Client: A tyrosine on one of the target's strands sits in a run of aromatic residues, with a lysine-rich helical surface nearby. This is the transposase IS200-like domain-containing protein from Candidatus Uhrbacteria bacterium, possibly just one domain of it.

Target: MKKYNQPGDVHFSTFRTYKSYPFFKDENCCIIFLKNLEFYRQRYDLKIYGYAILLEHIHQMMRFDMVKYPQLTISKIIQDFKSSVARQIIDYYKSTAARKAGSQEPLLLAAISNLSMEQELHATHRVNKNHKLGLKYRLWQPGFYDFNIYTTKKFYEKLNYIHYNPIKHGLTDNISKYKYCSWKNYELGDHSIFKIDYPED

Starting 80-residue minibinder: MSFLDELDEEIRAVMSSDEDDETKLEKKAKLKFKMLDHIMEKDFNGEKRSKEEEELEEELFEQLGELMEELRRRRKEKEQ

Predicted structure:
Amino acid sequence: MKKYNQPGDVHFSTFRTYKSYPFFKDENCCIIFLKNLEFYRQRYDLKIYGYAILLEHIHQMMRFDMVKYPQLTISKIIQDFKSSVARQIIDYYKSTAARKAGSQEPLLLAAISNLSMEQELHATHRVNKNHKLGLKYRLWQPGFYDFNIYTTKKFYEKLNYIHYNPIKHGLTDNISKYKYCSWKNYELGDHSIFKIDYPED
Amino acid sequence: MSFLDELDEEIRAVMSSDEDDETKLEKKAKLKFKMLDHIMEKDFNGEKRSKEEEELEEELFEQLGELMEELRRRRKEKEQ
């Protein structure tokens, strides 16, 4: 029996940005996301079967070995991953704001405004006193969607759904033009953006 | 009438309209995606899905896969 067909350990997951803000319109955020996906693939010995990075949400499909790692859960993986991505994107925006980014200024200002909504409230009161800078930045909406995949049929149904998502959301009329999606890995053998793991036949 | 029942009614109206077949299929797919998004929203809210909702979710993924393949086929034919 092939490992990726093991019951209960193939997950189709979806998670959303805070208030659906389109952070991933910025390609640097996509790059940070994919660097972290590779890092956690190695950290947790994951198989990454597919992904799509939309402007305000992510679809991905992955597997980990529940027999070898009985204490590991999809919730732990997603929580750690989301936390690390958020920290790095927030740091990216903080450093970019300090350097006054050029042609992306309107998008950066919108991103800072969303990230610092709670900070804006504290900043109003902070003018007189600066005792507590426990500013919270939120990249992600809490929670995530999870679907356990038990069959090859359901695997490809979810993979096809992932690959259609950029068209569903009007981001392209031709999926071959969409950069941050695993369609090219499967259809063209193109791993230049991110290397995926193929299900074993 | 539930939100899902309203979407089913709208699908029936689309399919009986005078629009061309490709436009009907595109609108049908958009409405079925809305149904799926509605069911998926429960996981984001930590709500438990009913057995009926789980069954509908599975049906929607299958139906959308068939629709997406048919739409891809039609667009390929137009490009040739």
């Amino acid at each position: 029996m092939k490992k990726y067909n093991q019951p209960g350990d193939v997950h189709f997951s979806t998670f959303r940005t805070y208030k659906s803000y389109p952070f991933f319109k910025d390609e640097n955020c996509c790059i940070i996301f994919l660097k972290n996906l590779e890092f956690y693939r190695q950290r947790y010995d994951l198989k990454i079967y597919g992904y799509a990075i939309l402007l305000e949400h992510i679809h991905q499909m992955m597997r980990f070995d529940m027999v070898k790692y009985p204490q590991l859960t999809i919730s732990k993986i997603i929580q750690d991953f989301k936390s690390s991505v958020a920290r790095q994107i927030i740091d990216y925006y903080k450093s970019t704001a300090a350097r006054k980014a050029g042609s992306q200024e309107p998008l950066l200002l919108a991103a800072i405004s969303n990230l610092s909504m709670e900070q804006e409230l504290h900043a109003t009161h902070r003018v007189n006193k600066n005792h507590k800078l426990g500013l919270k930045y939120r990249l992600w909406q809490p929670g995530f969607y999870d679907f356990n995949i038990y069959t090859t049929k359901k695997f490809y149904e979810k993979l096809n759904y992932i690959h259609y998502n950029p068209i569903k959301h009007g981001l392209t009329d031709n999926i071959s033009k969409y950069k941050y999606c695993s369609w090219k890995n499967y259809e063209l053998g193109d791993h230049s953006i991110f290397k995926i793991d193929y299900p074993e036949d | 009438m539930s939100f899902l029942d309203e979407l089913d009614e709208e699908i029936r109206a689309v399919m009986s309209s005078d629009e061309d077949d490709e436009t009907k299929l595109e609108k049908k797919a958009k409405l079925k995606f809305k149904m799926l998004d509605h069911i998926m929203e429960k996981d984001f809210n930590g709500e438990k899905r009913s057995k009926e909702e789980e069954e509908l979710e599975e049906e929607l993924f299958e139906q959308l896969g068939e629709l997406m393949e048919e739409l891809r086929r039609r667009r390929k034919e137009k490009e040739q």

Consultant: None of these binders has been made or assayed, so all structures and binding effects are predictions. That tyrosine is Tyr145, and the binder's second and third helices cover the site. Changes are always in the binder, and the partners they touch belong to the target. Each design is compared with the template, the best so far.

Client: What about Leu36Lys, Phe44Leu and Glu57Pro? Leu36 rests on Tyr161, Phe44 covers Thr14, Phe15, Arg16, Phe144 and Tyr145, and Glu57 hydrogen-bonds to Tyr145 and touches Phe147.

Consultant: Together they are expected to hurt badly. No reliable pose emerges. Proline could disrupt the third helix, but the effects can't be separated here.

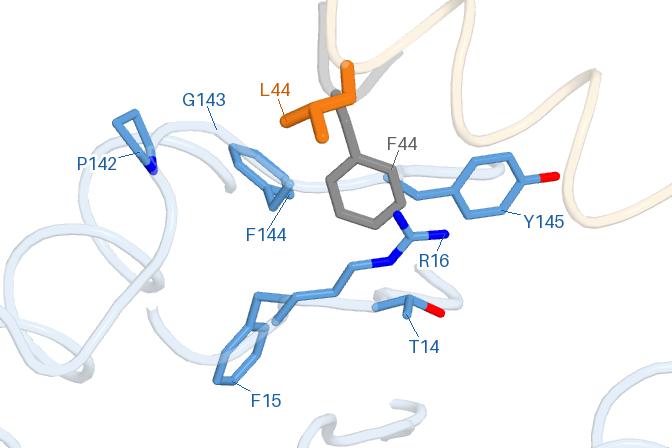
Phe44Leu, overlaid on the template's pose near Arg16, Phe144 and Tyr145, with the old side chain gray, the new one orange and target residues blue. The close-ups each come from a single predicted structure, whose polar contacts are dashed; a bond that most other predictions lack is treated as absent in the text.

Client: And Phe44Lys with Phe61Leu and Met68Ile? Phe44 lies against Arg16 and its neighbors, Phe61 against Phe12, Lys158 and Tyr161, and Met68 against Tyr164.

Consultant: This is computed to be very unfavorable, leaving the binder's placement uncertain. Lysine may repel Arg16, and leucine may fill the phenylalanine's space poorly.

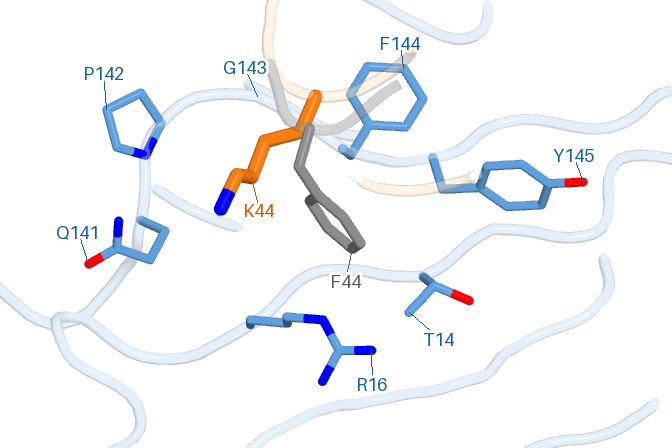
Phe44Lys beside the target's Thr14, Arg16, Phe144 and Tyr145.

Client: Asp37Asn alone? Asp37 forms a salt bridge with Lys168.

Consultant: Expect it to hurt greatly; the model finds no convincing arrangement. Asparagine is similar in size but neutral, so the charge facing Lys168 probably matters.

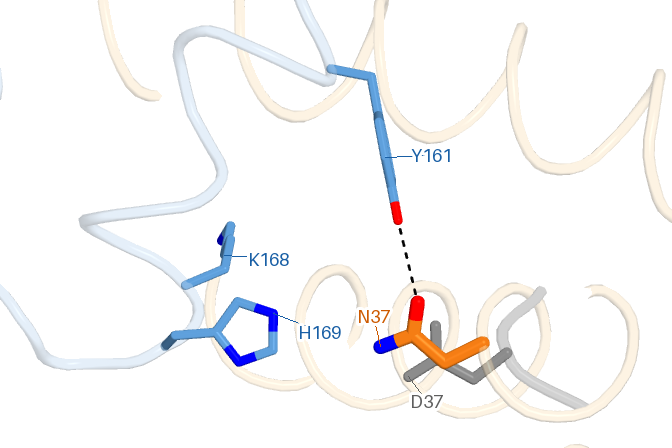
Asp37Asn with the target's Tyr161, Lys168 and His169.

Client: How about Glu57Arg, Phe61Leu and Glu62Asp? Glu57 meets Tyr145 and Phe147, Phe61 packs against Phe12, Lys158 and Tyr161, and Glu62 pairs with Lys153 near the like-charged Glu157.

Consultant: The set is computed to be strongly unfavorable, without a dependable pose. Arginine brings positive charge toward a lysine-rich surface and position 61 loses its ring, though neither is tested alone.

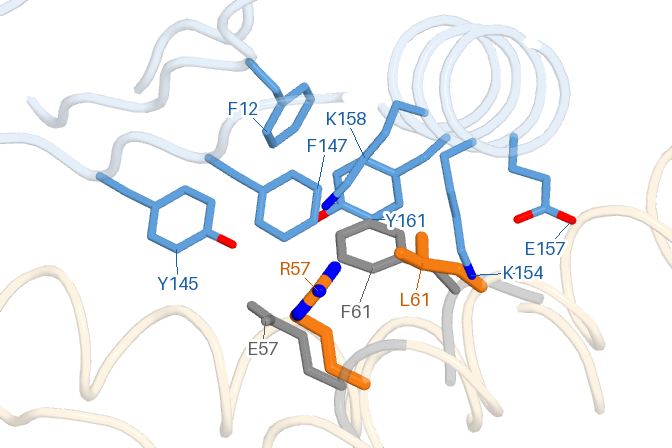
Phe61Leu and Glu57Arg among the target's Phe12, Tyr145, Phe147 and Tyr161.

Client: And Glu57Pro by itself, at that contact with Tyr145 and Phe147?

Consultant: It is expected to hurt severely, and the binder has no settled position. Proline lacks the backbone hydrogen a helix needs, so distortion is a likely cause.

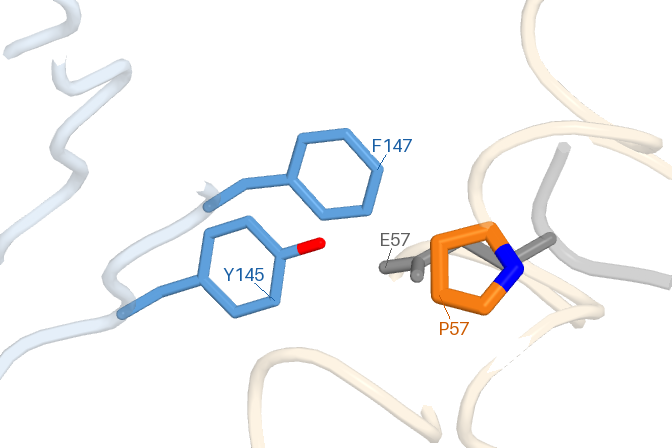
Glu57Pro beside the target's Tyr145 and Phe147.

Client: What of Phe44Glu, replacing the ring that spans Thr14 to Arg16, Phe144 and Tyr145?

Consultant: That is computed to be highly favorable and becomes the template. Glu44 still touches Phe144 and Tyr145 and forms a salt bridge with Arg16, while the binder's Glu41 loses its own. The binder's Asp43 gains a hydrogen bond to the backbone of Asp146. An acidic partner seems to suit Arg16 better than a ring does.

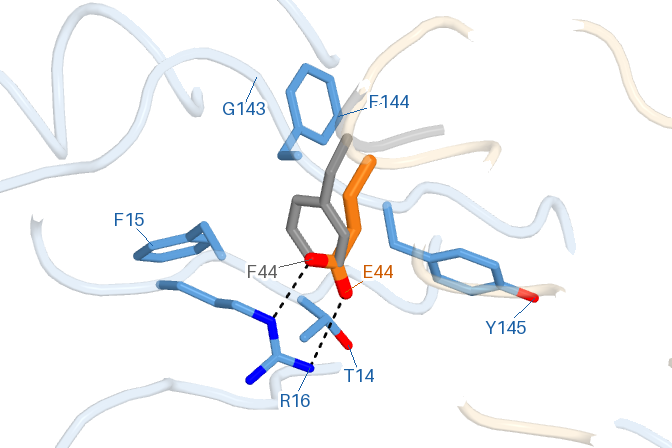
Phe44Glu near the target's Arg16, Phe144 and Tyr145.

Client: Now Met68Ile alone? Met68 leans on Tyr164.

Consultant: The computed effect is neutral, so the template stays. Isoleucine also reaches Tyr164, suggesting either nonpolar side chain serves.

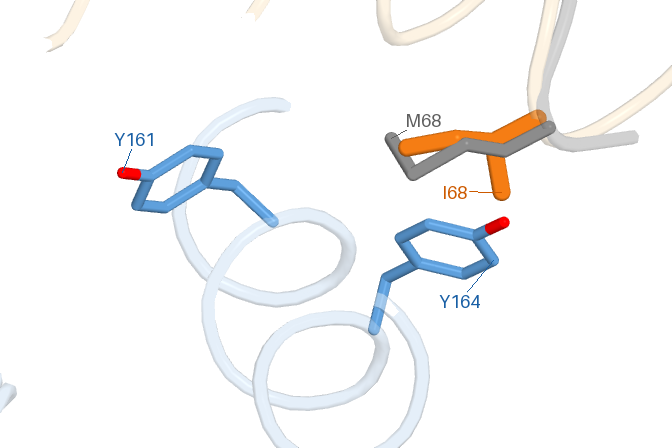
Met68Ile beside the target's Tyr161 and Tyr164.

Client: Leu36Gln, Asp43Glu and Arg49Tyr? Leu36 contacts Tyr161, Asp43 touches Tyr145 and bonds to Asp146's backbone, and Arg49, in a loop, grazes Tyr145.

Consultant: These are expected to hurt considerably, and no trustworthy pose results. Glutamine may be too polar against Tyr161, or glutamate too long for the backbone bond.

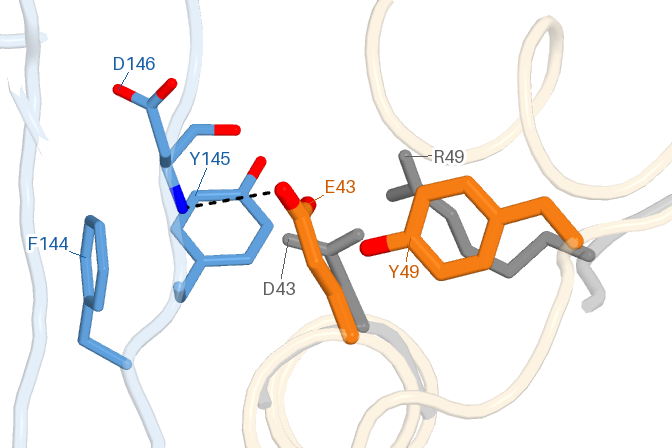
Asp43Glu and Arg49Tyr around the target's Phe144, Tyr145 and Asp146.

Client: Consider Met40Glu, Glu44Lys and Gly65Lys. Met40 lies on Tyr145, Glu44 pairs with Arg16, and Gly65 has no consistent partner.

Consultant: The combination is computed to be very unfavorable, with the docking unresolved. Reversing the charge beside Arg16 and putting an acid into nonpolar packing are both plausible causes.

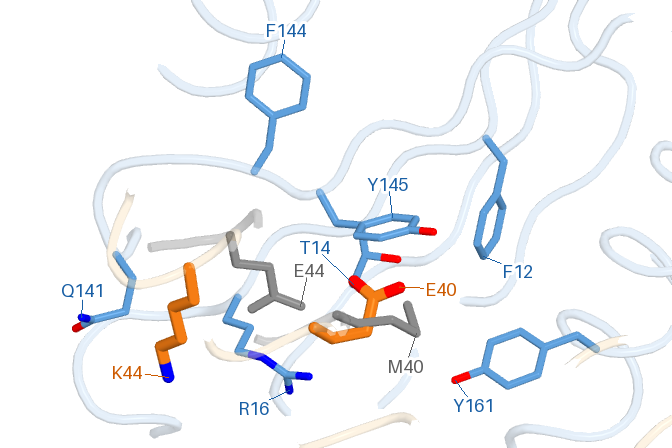
Glu44Lys and Met40Glu, overlaid on the template's pose near the target's Phe12, Arg16 and Tyr145.

Client: What does Phe33Met do? Phe33 sits against Tyr161, Tyr164 and Lys168.

Consultant: It is expected to hurt a great deal. Methionine keeps those partners and adds Asn165, and the binder's Asp37, Met40 and Leu64 gain contacts with Tyr161, although its Asp43 loses the backbone bond. The contacts don't explain so large a drop; perhaps a rigid ring fits the tyrosines better.

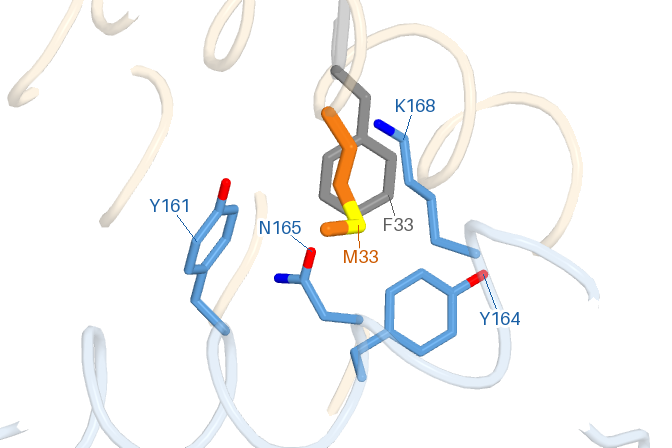
Phe33Met with the target's Tyr161, Tyr164, Asn165 and Lys168.

Client: Asp43Ala, Glu57Ala and Glu62Asp together? Asp43 bonds to Asp146's backbone and touches Tyr145, Glu57 hydrogen-bonds to Tyr145, and Glu62 pairs with Lys153.

Consultant: They are computed to be favorable, and all enter the template. Ala43 keeps Tyr145 and makes a backbone-to-backbone hydrogen bond with Phe144. Ala57 only brushes Tyr145, while Asp62 bridges to both Lys153 and Lys154. The binder's Glu41 regains Arg16 and its Met40 reaches Thr14, as its Glu44 leaves Phe144 and Tyr145. Shorter side chains may let the helices seat better, but no single change can take credit.

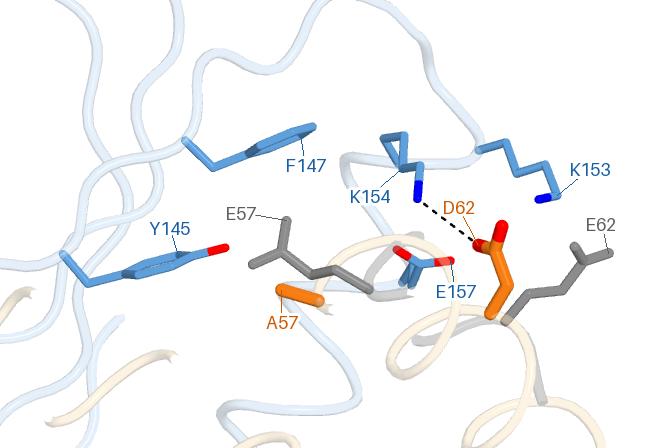
Glu62Asp and Glu57Ala near the target's Tyr145, Lys153 and Lys154.

Client: Then Ala43Tyr, Glu44Met and Asp62Thr? Ala43 has that bond to Phe144, Glu44 pairs with Arg16 and bonds through its backbone to Gly143, and Asp62 holds the lysines.

Consultant: Those are expected to hurt. Tyr43 touches Tyr145, Met44 packs against Thr14, Phe15, Phe144 and Tyr145, and Thr62 hydrogen-bonds to Glu157. The salt bridges and backbone bonds at these positions vanish, and the new contacts apparently don't compensate.

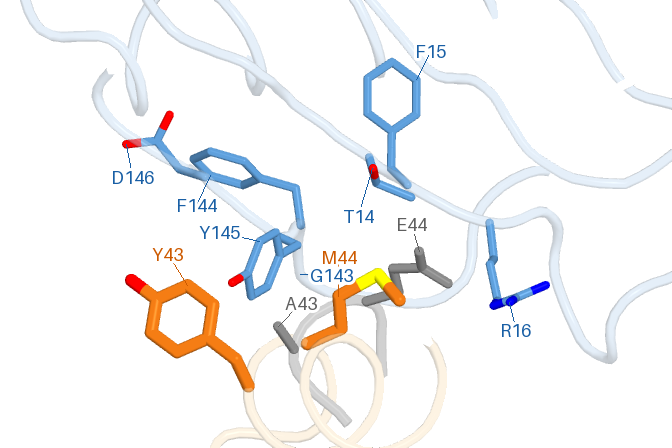
Glu44Met and Ala43Tyr by the target's Arg16, Gly143, Phe144 and Tyr145.

Client: And Met68Ile on this template, where Met68 still meets Tyr164?

Consultant: Again it is expected to make little difference, and methionine stays. Isoleucine preserves the contact, which is probably enough.

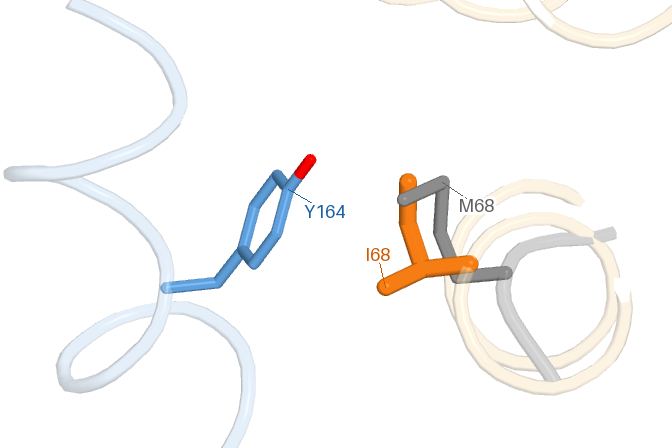
Met68Ile against the target's Tyr164.

Client: Asp62Lys? Asp62 pairs with Lys153 and Lys154 but lies near Glu157.

Consultant: The reversal is computed to be sharply unfavorable. Lys62 makes only glancing contact with Lys153 and Glu157, and the binder's Phe61 loses its contact with Glu157. Aspartate's attraction to the lysines seems to outweigh its repulsion from the glutamate.

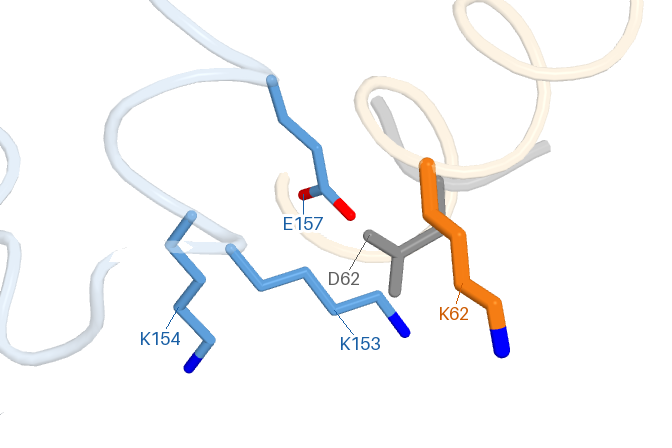
Asp62Lys among the target's Lys153, Lys154 and Glu157.

Client: What if Asp62Lys comes with Glu41Met and Ala43Asp? Asp62 faces those lysines, Glu41 pairs with Arg16, and Ala43 meets Phe144 and Tyr145.

Consultant: This is expected to hurt heavily. Met41 touches Arg16 without a salt bridge, Asp43 hardly reaches its partners, and Lys62 sits near the like-charged Lys153. Hydrogen bonds to Gly143 and Gln141 also go. Given its effect alone, Asp62Lys could account for much of this.

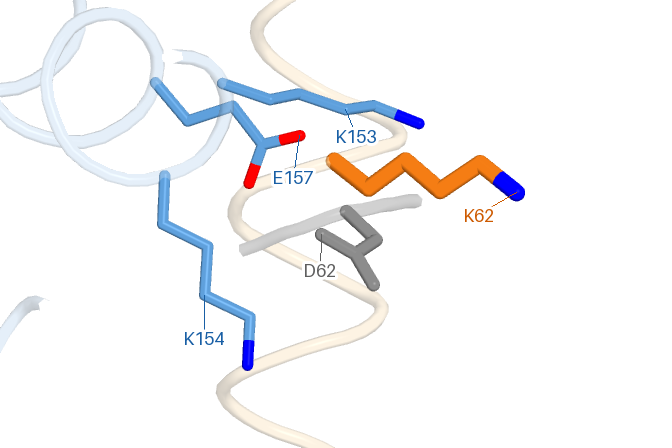
Asp62Lys in this combination, facing the target's Lys153, Lys154 and Glu157.

Client: And Met40Ile? Met40 packs against Phe12, Thr14 and Tyr145.

Consultant: It is computed to be unfavorable. Isoleucine retains Thr14 and Tyr145 but loses Phe12, probably because its shorter, branched side chain can't reach.

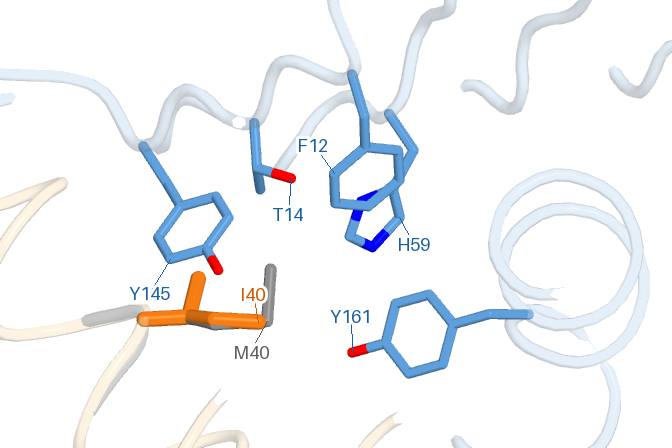
Met40Ile near the target's Phe12, Thr14 and Tyr145.

Client: Which design comes out best overall?

Consultant: The one carrying Asp43Ala, Phe44Glu, Glu57Ala and Glu62Asp. Its predicted binding is far better than the start's, and its interface is modelled with confidence.

Final sequence: MSFLDELDEEIRAVMSSDEDDETKLEKKAKLKFKMLDHIMEKAENGEKRSKEEEELAEELFDQLGELMEELRRRRKEKEQ

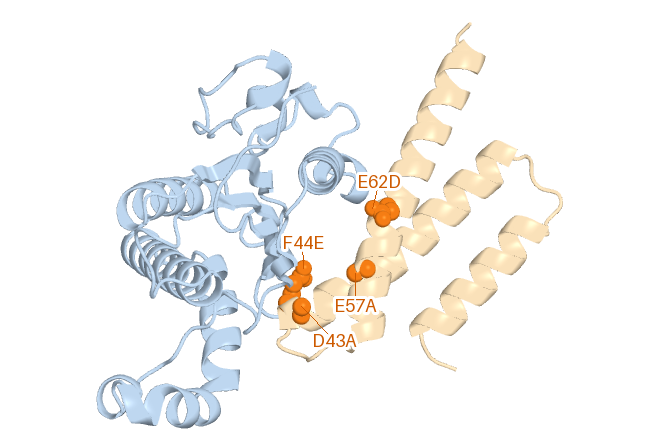
The final complex, with the target pale blue, the binder pale orange and side chains that differ from the start as orange spheres.

Client: So what does this target want?

Consultant: The predictions favor acids facing its positive residues around a nonpolar center. On the binder, that means Glu44 and Glu41 at Arg16, Asp37 at Lys168, and Asp62 and Glu58 at Lys153, Lys154 and Lys158. The center favors Phe33's ring against Tyr161 and Tyr164, and Met40's reach to Phe12. Leu36 and Phe61 also pack against Tyr161, though they are only changed in groups. Alanine suits positions 43 and 57 alongside Asp62, and position 68 accepts methionine or isoleucine. The predictions argue against neutralizing Asp37, placing lysine at 62 or probably 44, and putting proline at 57 in the third helix.